Client: How does a binder grip a surface crowded with charges? This site on a DUF3168 domain-containing protein from Actinomyces sp. mixes arginines and lysine with glutamates, across helix and loop.

The target is: MNAITQTRKLVQSRLREAELRAVDYEPDRLSTPQVVIGAGSPYLQQGETFSTDTLNLRLVCIAQNGPDYQVQRDIDEMIIKVTDVLAGIPQVQTYQVNAPMTLVAENFTAPAVEITTTITIERT

The starting nanobody, numbered sequentially along its chain, is: QVQLQESGGGLVQAGGSLRLSCVASGRTLSDEDVVWFRQAPGKERKFVAAIIDEVTDYAESVKGRFTISRDNAKNTVHLQMNSLKPEDTAVYYCHSYDDDGDDDYWGKGTQVTVSS

Modelled complex:
């Protein structure tokens, strides 16, 4: 398993250990709440050493639809849970929480927030 | 259609061992991530151990004492619990996601009681 796949799986496993539904692909159907692990931009960058690179991931945290006050609370709870998970991963350099948004897809809309993260990976 | 069932709980003296099993019906667990959680009375449910794509992880409180393993031939995930302490007393749940990631599944739980 290559270093990129290993890192995506690590993030997925740590989210699942925190009782968050986490998937490594965009689902056809929406189970809410959940976190979709996607590629960041840029996806892979050369690291500071020959043996490391920097992987950027985009975590789309999707909440359940509901009244505005409940959605705001649920989004904030997801933010805290996800950022706590990322803070516990030693390879994570940084993360950023973007403004909450409405995710619009062909067959659904849902409240969401994007969290981007930068992770050091080892090349062997 | 898909059902998870835990087994192997019971009463054991401190220092003893138990082996929990999580079995799925209606699908295989070989493609699934499985996480064990536990919940003591009046407390929040807490992570115990995970096996995700053959990679294992453990809560700090159980490292070195508990071992999670997968038996694909029997479609079973095991949690071997050694050197049990009274603090390990809880209902233990296994949890998995389906192949598509559309749903997640919980077992009903198995009671583990460790007496001093």
């Amino acid at each position: 398993m290559n270093a990129i796949t290993q890192t995506r799986k690590l993030v997925q496993s740590r989210l699942r250990e925190a009782e968050l539904r986490a998937v490594d692909y965009e689902p056809d159907r929406l189970s809410t709440p959940q976190v979709v692990i996607g590629a960041g931009s840029p996806y892979l960058q050369q690291g500071e050493t020959f043996s490391t690179d920097t992987l950027n991931l985009r975590l789309v945290c999707i909440a359940q639809n509901g009244p505005d006050y409940q959605v705001q609370r649920d989004i904030d709870e997801m933010i805290i849970k996800v950022t706590d998970v990322l803070a516990g991963i030693p390879q994570v350099q940084t993360y950023q929480v973007n403004a909450p948004m409405t995710l619009v897809a062909e067959n659904f809309t849902a409240p969401a927030v994007e969290i981007t993260t930068t992770i050091t990976i080892e090349r062997t | 259609q898909v059902q998870l069932q835990e087994s192997g709980g019971g009463l054991v003296q401190a220092g003893g061992s138990l082996r929990l099993s999580c079995v799925a019906s209606g699908r295989t667990l070989s493609d699934e991530d499985v996480v064990w959680f536990r919940q003591a009375p009046g407390k929040e449910r807490k992570f115990v151990a995970a096996i995700i794509d053959e990679v294992t992880d453990y809560a700090e409180s159980v490292k070195g004492r508990f071992t999670i393993s997968r038996d694909n031939a029997k479609n079973t995930v095991h949690l071997q619990m050694n050197s049990l302490k009274p603090e390990d007393t809880a209902v233990y749940y296994c949890h998995s996601y389906d192949d598509d990631g559309d749903d997640d599944y919980w077992g009903k739980g198995t009671q583990v009681t460790v007496s001093s």

Consultant: Charged groups give up water on binding, so they need well-placed partners. All structures and outcomes here are computed, not measured. Initially, the binder's CDR1 meets target R16, CDR2 lies along the helix from K9 to E17, and CDR3 follows the loop from R21 to S31. Framework F37 and F47 cover target E17, while R45 pairs with target E19.

Client: Suppose I claim that D33W/G101Y binds better than the start. Do you agree?

Consultant: I disagree; it is predicted to bind far worse. Binder D33 in CDR1 forms a salt bridge with target R16, and G101 in CDR3 hydrogen-bonds to target R21 through its backbone. The mutant has no reliable placement, so lost charge and added bulk are only suspects.

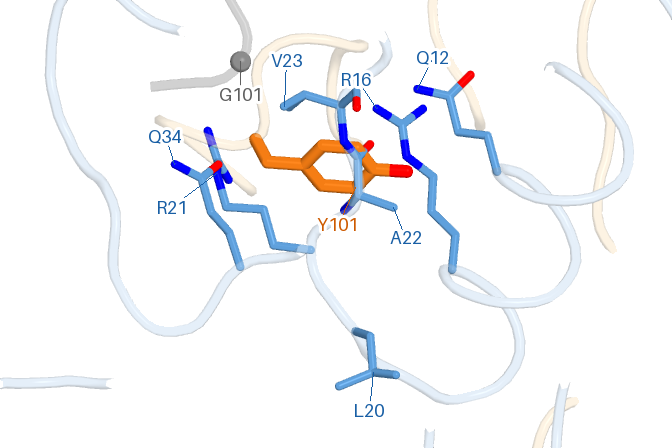
G101Y overlaid on the earlier pose near target R16 and R21, with the old side chain gray, the new orange and target residues blue. Dashes in these pictures mark polar contacts in a single prediction; the description keeps to bonds found in a majority of the models.

Client: Is G101R/D102N, in CDR3, better, worse or the same?

Consultant: Far better in the prediction, becoming the best design so far. Both backbones now bond to target R29 instead of R21. N102 gives up the aspartate's salt bridge to R29 but rests against target P27 and hydrogen-bonds to Q34. Binder D99 also gains target R16 and Y25. The loop seems to settle into a better fit, though neither mutation can take sole credit.

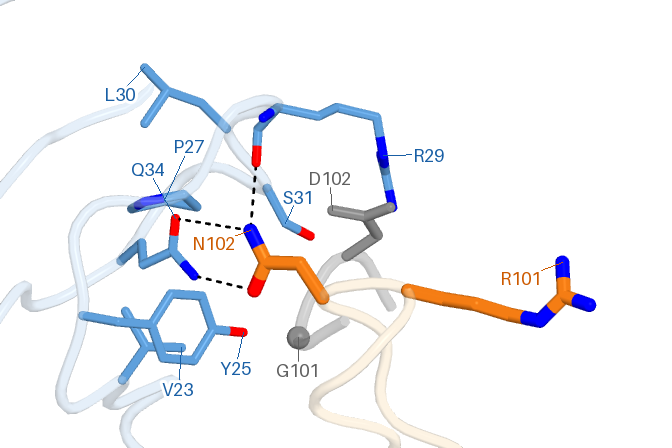
G101R and D102N beside target P27, R29 and Q34.

Client: Does D33L/Y97F/D104N improve on that?

Consultant: No, modelled binding declines sharply, with no dependable pose. Binder D33 and CDR3's D104 pair with target R16 and R21, and Y97 lies against both arginines. Phenylalanine keeps the ring, but leucine and asparagine remove the charges, a plausible cost.

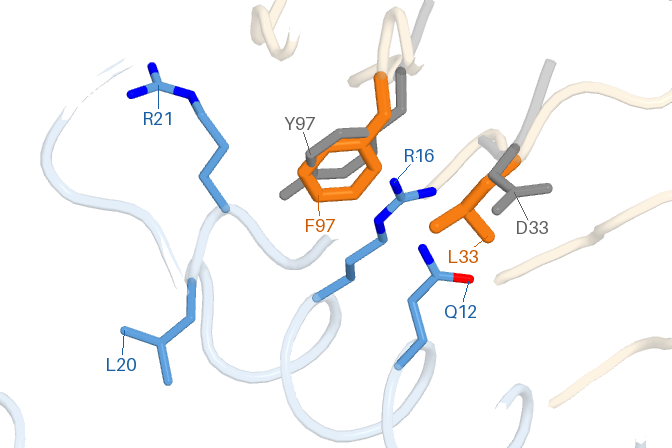
D33L and Y97F overlaid on the earlier pose near target R16 and R21.

Client: I propose that D57T/D99R/N102F beats the best design so far. Agreed?

Consultant: No, it is expected to be far weaker, and its placement is uncertain. Binder D57 in CDR2 loses the charge that pairs with target R14, arginine at 99 could repel target R16, and phenylalanine lacks N102's hydrogen-bonding amide.

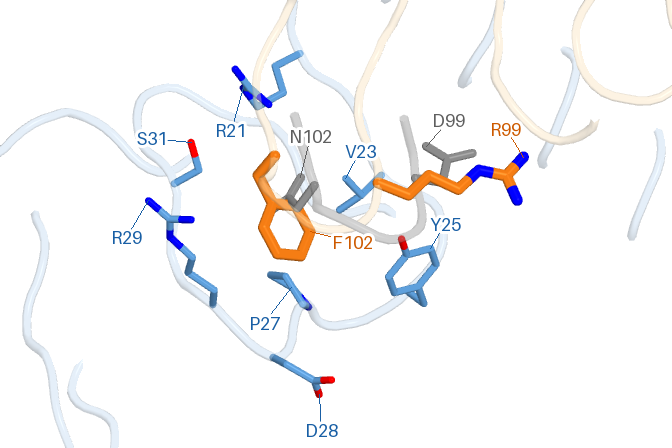
D99R and N102F near target R21, Y25 and R29.

Client: Is Y97K/D104Y better, worse or level?

Consultant: Far worse, by prediction. No trustworthy pose emerges, but the mutations put a positive charge where the binder's ring meets target R16 and R21, and remove an acid that pairs with R21.

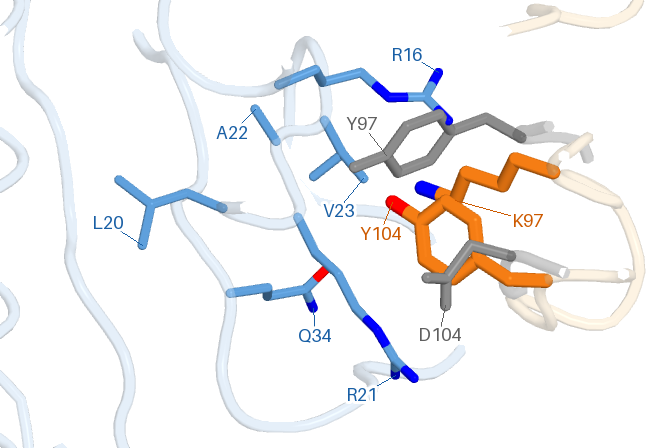
Y97K and D104Y near target R16 and R21.

Client: Is binding improved with D57R/Y97D?

Consultant: No, computed binding falls steeply, leaving the pose unresolved. Binder D57 sits near target E17, a like charge, so arginine might seem attractive, but it would also face target R14. Aspartate at 97 offers the target's arginines charge while removing the broad ring they lie against.

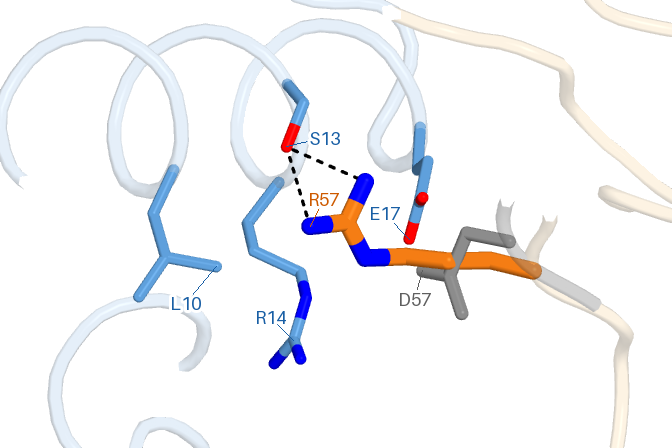
D57R among target S13, R14 and E17.

Client: Would you agree that D57K/D99I is stronger?

Consultant: I disagree; it is predicted to be much weaker. These binder aspartates pair with target R14 and R16, and neither lysine nor isoleucine can do that. Without a credible pose, this remains an inference.

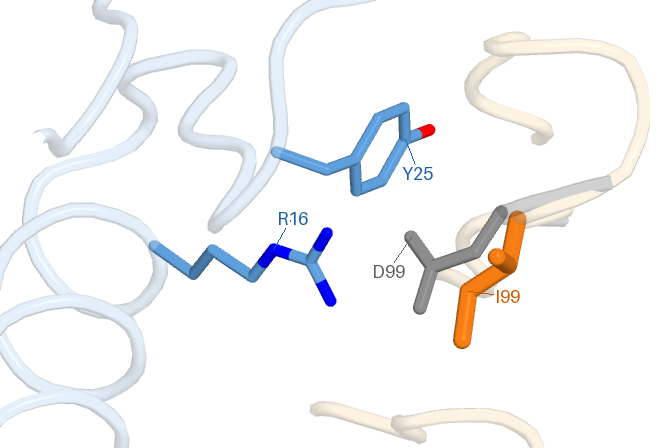
D99I overlaid on the earlier pose beside target R16 and Y25.

Client: Is S30G/I52L/V55I better, worse or the same?

Consultant: Better in the prediction, so it is carried forward. In CDR2, L52 keeps isoleucine's contact with target S13 and adds K9, while I55 reaches K9 where valine has no steady contact. Covering the lysine's hydrocarbon stem may help. Binder D103 also gains a salt bridge with target R21. Position 30, in CDR1, makes no lasting contact either way.

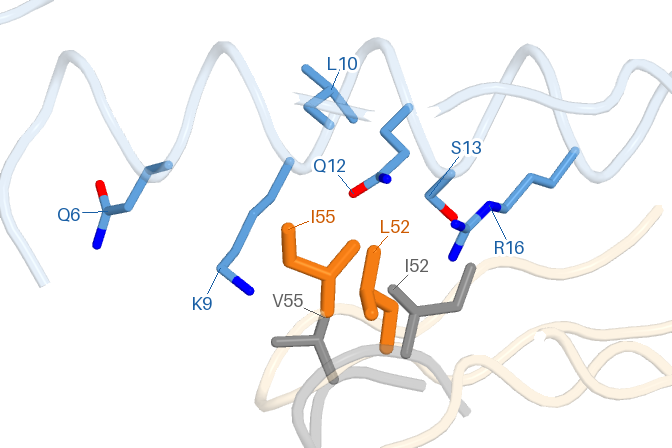
I52L and V55I beside target K9 and S13.

Client: Does D57L/D100N improve on the best design so far?

Consultant: No, expected binding drops greatly, with no convincing placement. CDR3's D100 has no steady target contact to lose, so suspicion falls on leucine, which cannot replace D57's salt bridge with target R14.

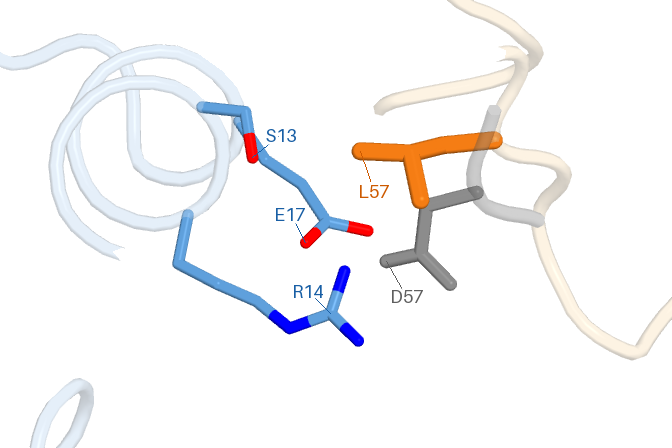
D57L among target S13, R14 and E17.

Client: My claim is that L52Y/D99E/N102R binds better. Agree or disagree?

Consultant: Disagree; it is modelled as far worse, and its position is unclear. All the side chains grow. Tyrosine may crowd target K9 and S13, glutamate may misplace the charge facing R16, and arginine would sit near target R29.

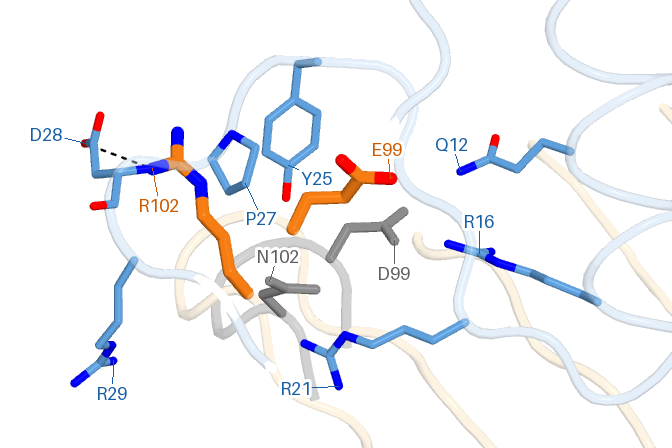
D99E and N102R near target R16, P27 and R29.

Client: Is L52S/D57Y/R101K better, worse or about equal?

Consultant: Far worse, the prediction says. S52 only grazes target S13, and K101 scarcely reaches R29. Y57 lies against target S13, R14 and E17 but makes no salt bridge, while binder F37 and A50 lose contact with E17. The grip seems to loosen broadly.

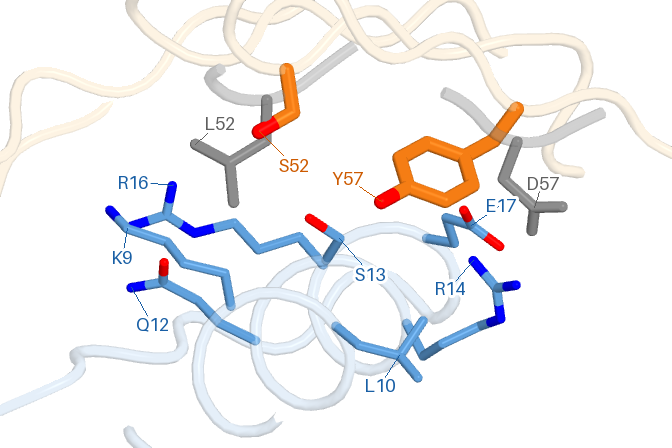
L52S and D57Y near target K9, S13, R14 and E17.

Client: Does E54D/N102F/D103K improve binding?

Consultant: No, it declines greatly in the model. F102 finds target Y25 and a backbone bond to R21, but loses the asparagine's contacts with P27, R29 and Q34. K103 gives up the salt bridge to target R21. CDR2's D54 merely brushes target M1, so the CDR3 losses seem the likelier cause.

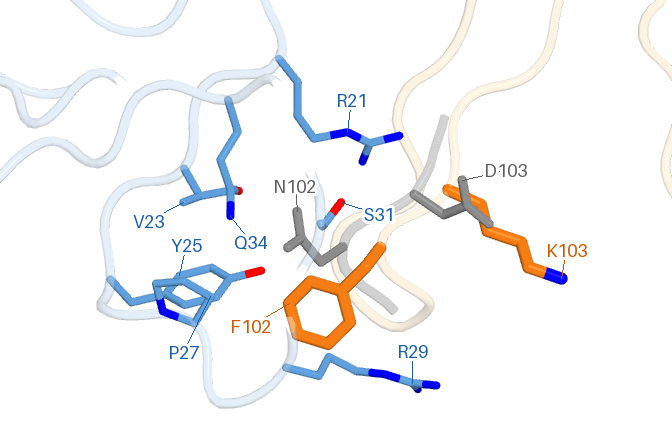
N102F and D103K near target R21, Y25 and R29.

Client: Say I claim T56L/D99E is better. Do you agree?

Consultant: I disagree; predicted binding is worse. E99 keeps the salt bridge with target R16 but loses aspartate's backbone bond and close contact with Y25. Position 56, in CDR2, has no steady contact before or after. This suggests that length matters at 99 as well as charge.

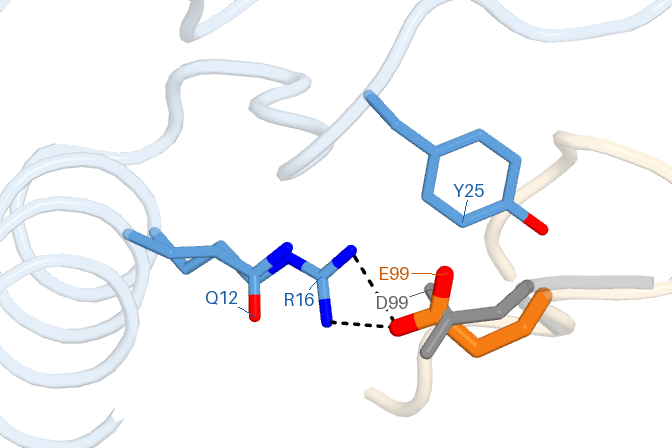
D99E beside target R16 and Y25.

Client: Is D33T/N102D better, worse or the same?

Consultant: Far worse, as computed. T33 stays against target R16, with a hydrogen bond replacing the salt bridge. D102 turns to target R21 and S31, leaving P27, R29 and Q34. Its new salt bridge apparently does not make up for what the mutant loses.

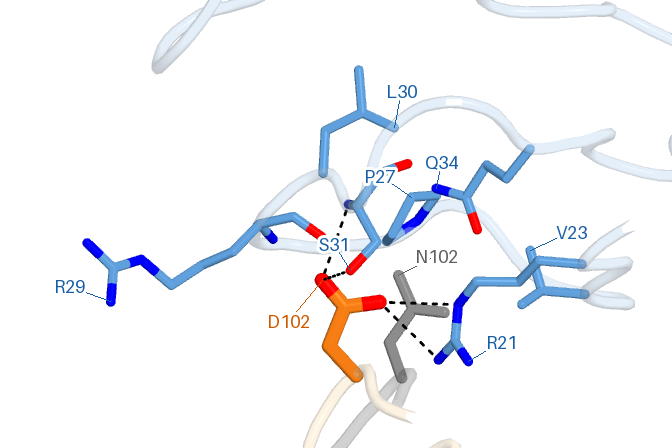
N102D among target R21, R29, S31 and Q34.

Client: Does A50N/D53N/D57L improve on the best design so far?

Consultant: No, expected binding falls a long way, and no pose is dependable. CDR2 loses the acids that pair with target K9 and R14, and asparagine may crowd the spot where A50 meets target E17.

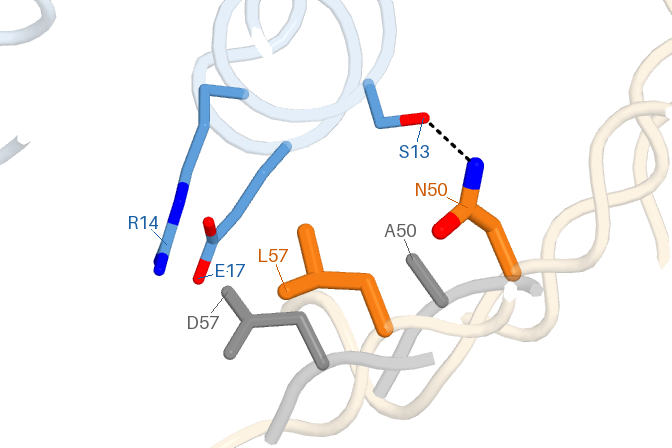
A50N and D57L near target S13, R14 and E17.

Client: I suggest A50R/D103W binds better. Agreed?

Consultant: No, it is predicted to bind far worse, with no settled placement. Arginine could in principle pair with target E17, but may not fit where alanine does. Tryptophan also removes the acid facing target R21.

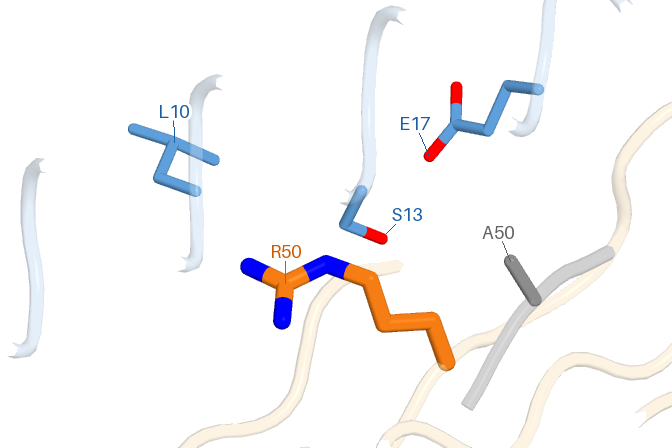
A50R near target L10, S13 and E17.

Client: Is D33T/T56I better, worse or the same?

Consultant: Better in the prediction, and it is kept. T33 again trades the salt bridge for a hydrogen bond while staying against target R16. I56 has no steady contact, like the threonine before it. Binder D99 eases away from target Y25, and D103 leaves R21, so the contacts do not explain the gain. Since D33T is tolerated here, N102D probably drives the earlier loss.

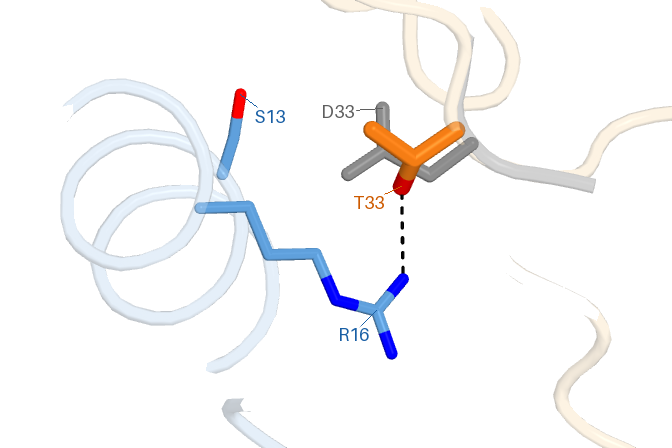
D33T beside target S13 and R16.

Client: Which design is best overall?

Consultant: That one, carrying S30G/D33T/I52L/V55I/T56I/G101R/D102N. It is predicted to bind far better than the start, with a confidently modelled interface.

Its sequence is: QVQLQESGGGLVQAGGSLRLSCVASGRTLGDETVVWFRQAPGKERKFVAAILDEIIDYAESVKGRFTISRDNAKNTVHLQMNSLKPEDTAVYYCHSYDDDRNDDYWGKGTQVTVSS

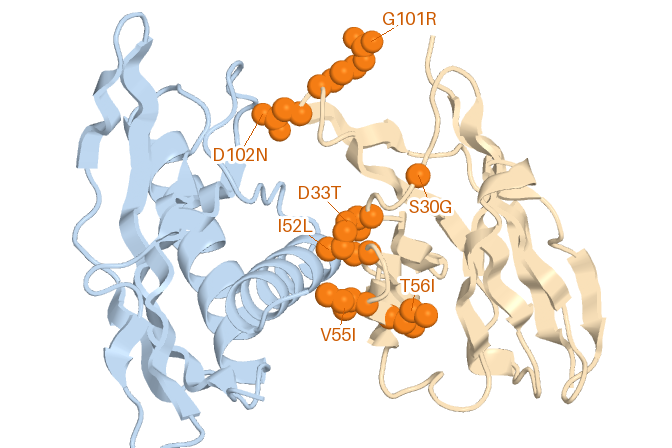
The final complex, with the target pale blue, the binder pale orange and side chains that differ from the start as orange spheres.

Client: So what does this target want from a binder?

Consultant: The predictions favor short acids facing its positive residues: binder D53 at target K9, D57 at R14, D99 at R16, D103 at R29 and D104 at R21. They favor aliphatic L52 and I55 against target K9, an aromatic Y97 against R16 and R21, and small A50 with framework F37 and F47 at E17, beside the R45 pairing with E19. Neutral polar groups suit some spots: T33 at target R16, and N102 at P27, R29 and Q34, alongside R101's backbone bond to R29.

They disfavor replacing D57, D99 or N102, putting positive charge at 97 or 103, and enlarging A50. Because the mutations always come in combination, these preferences are inferences for any single position.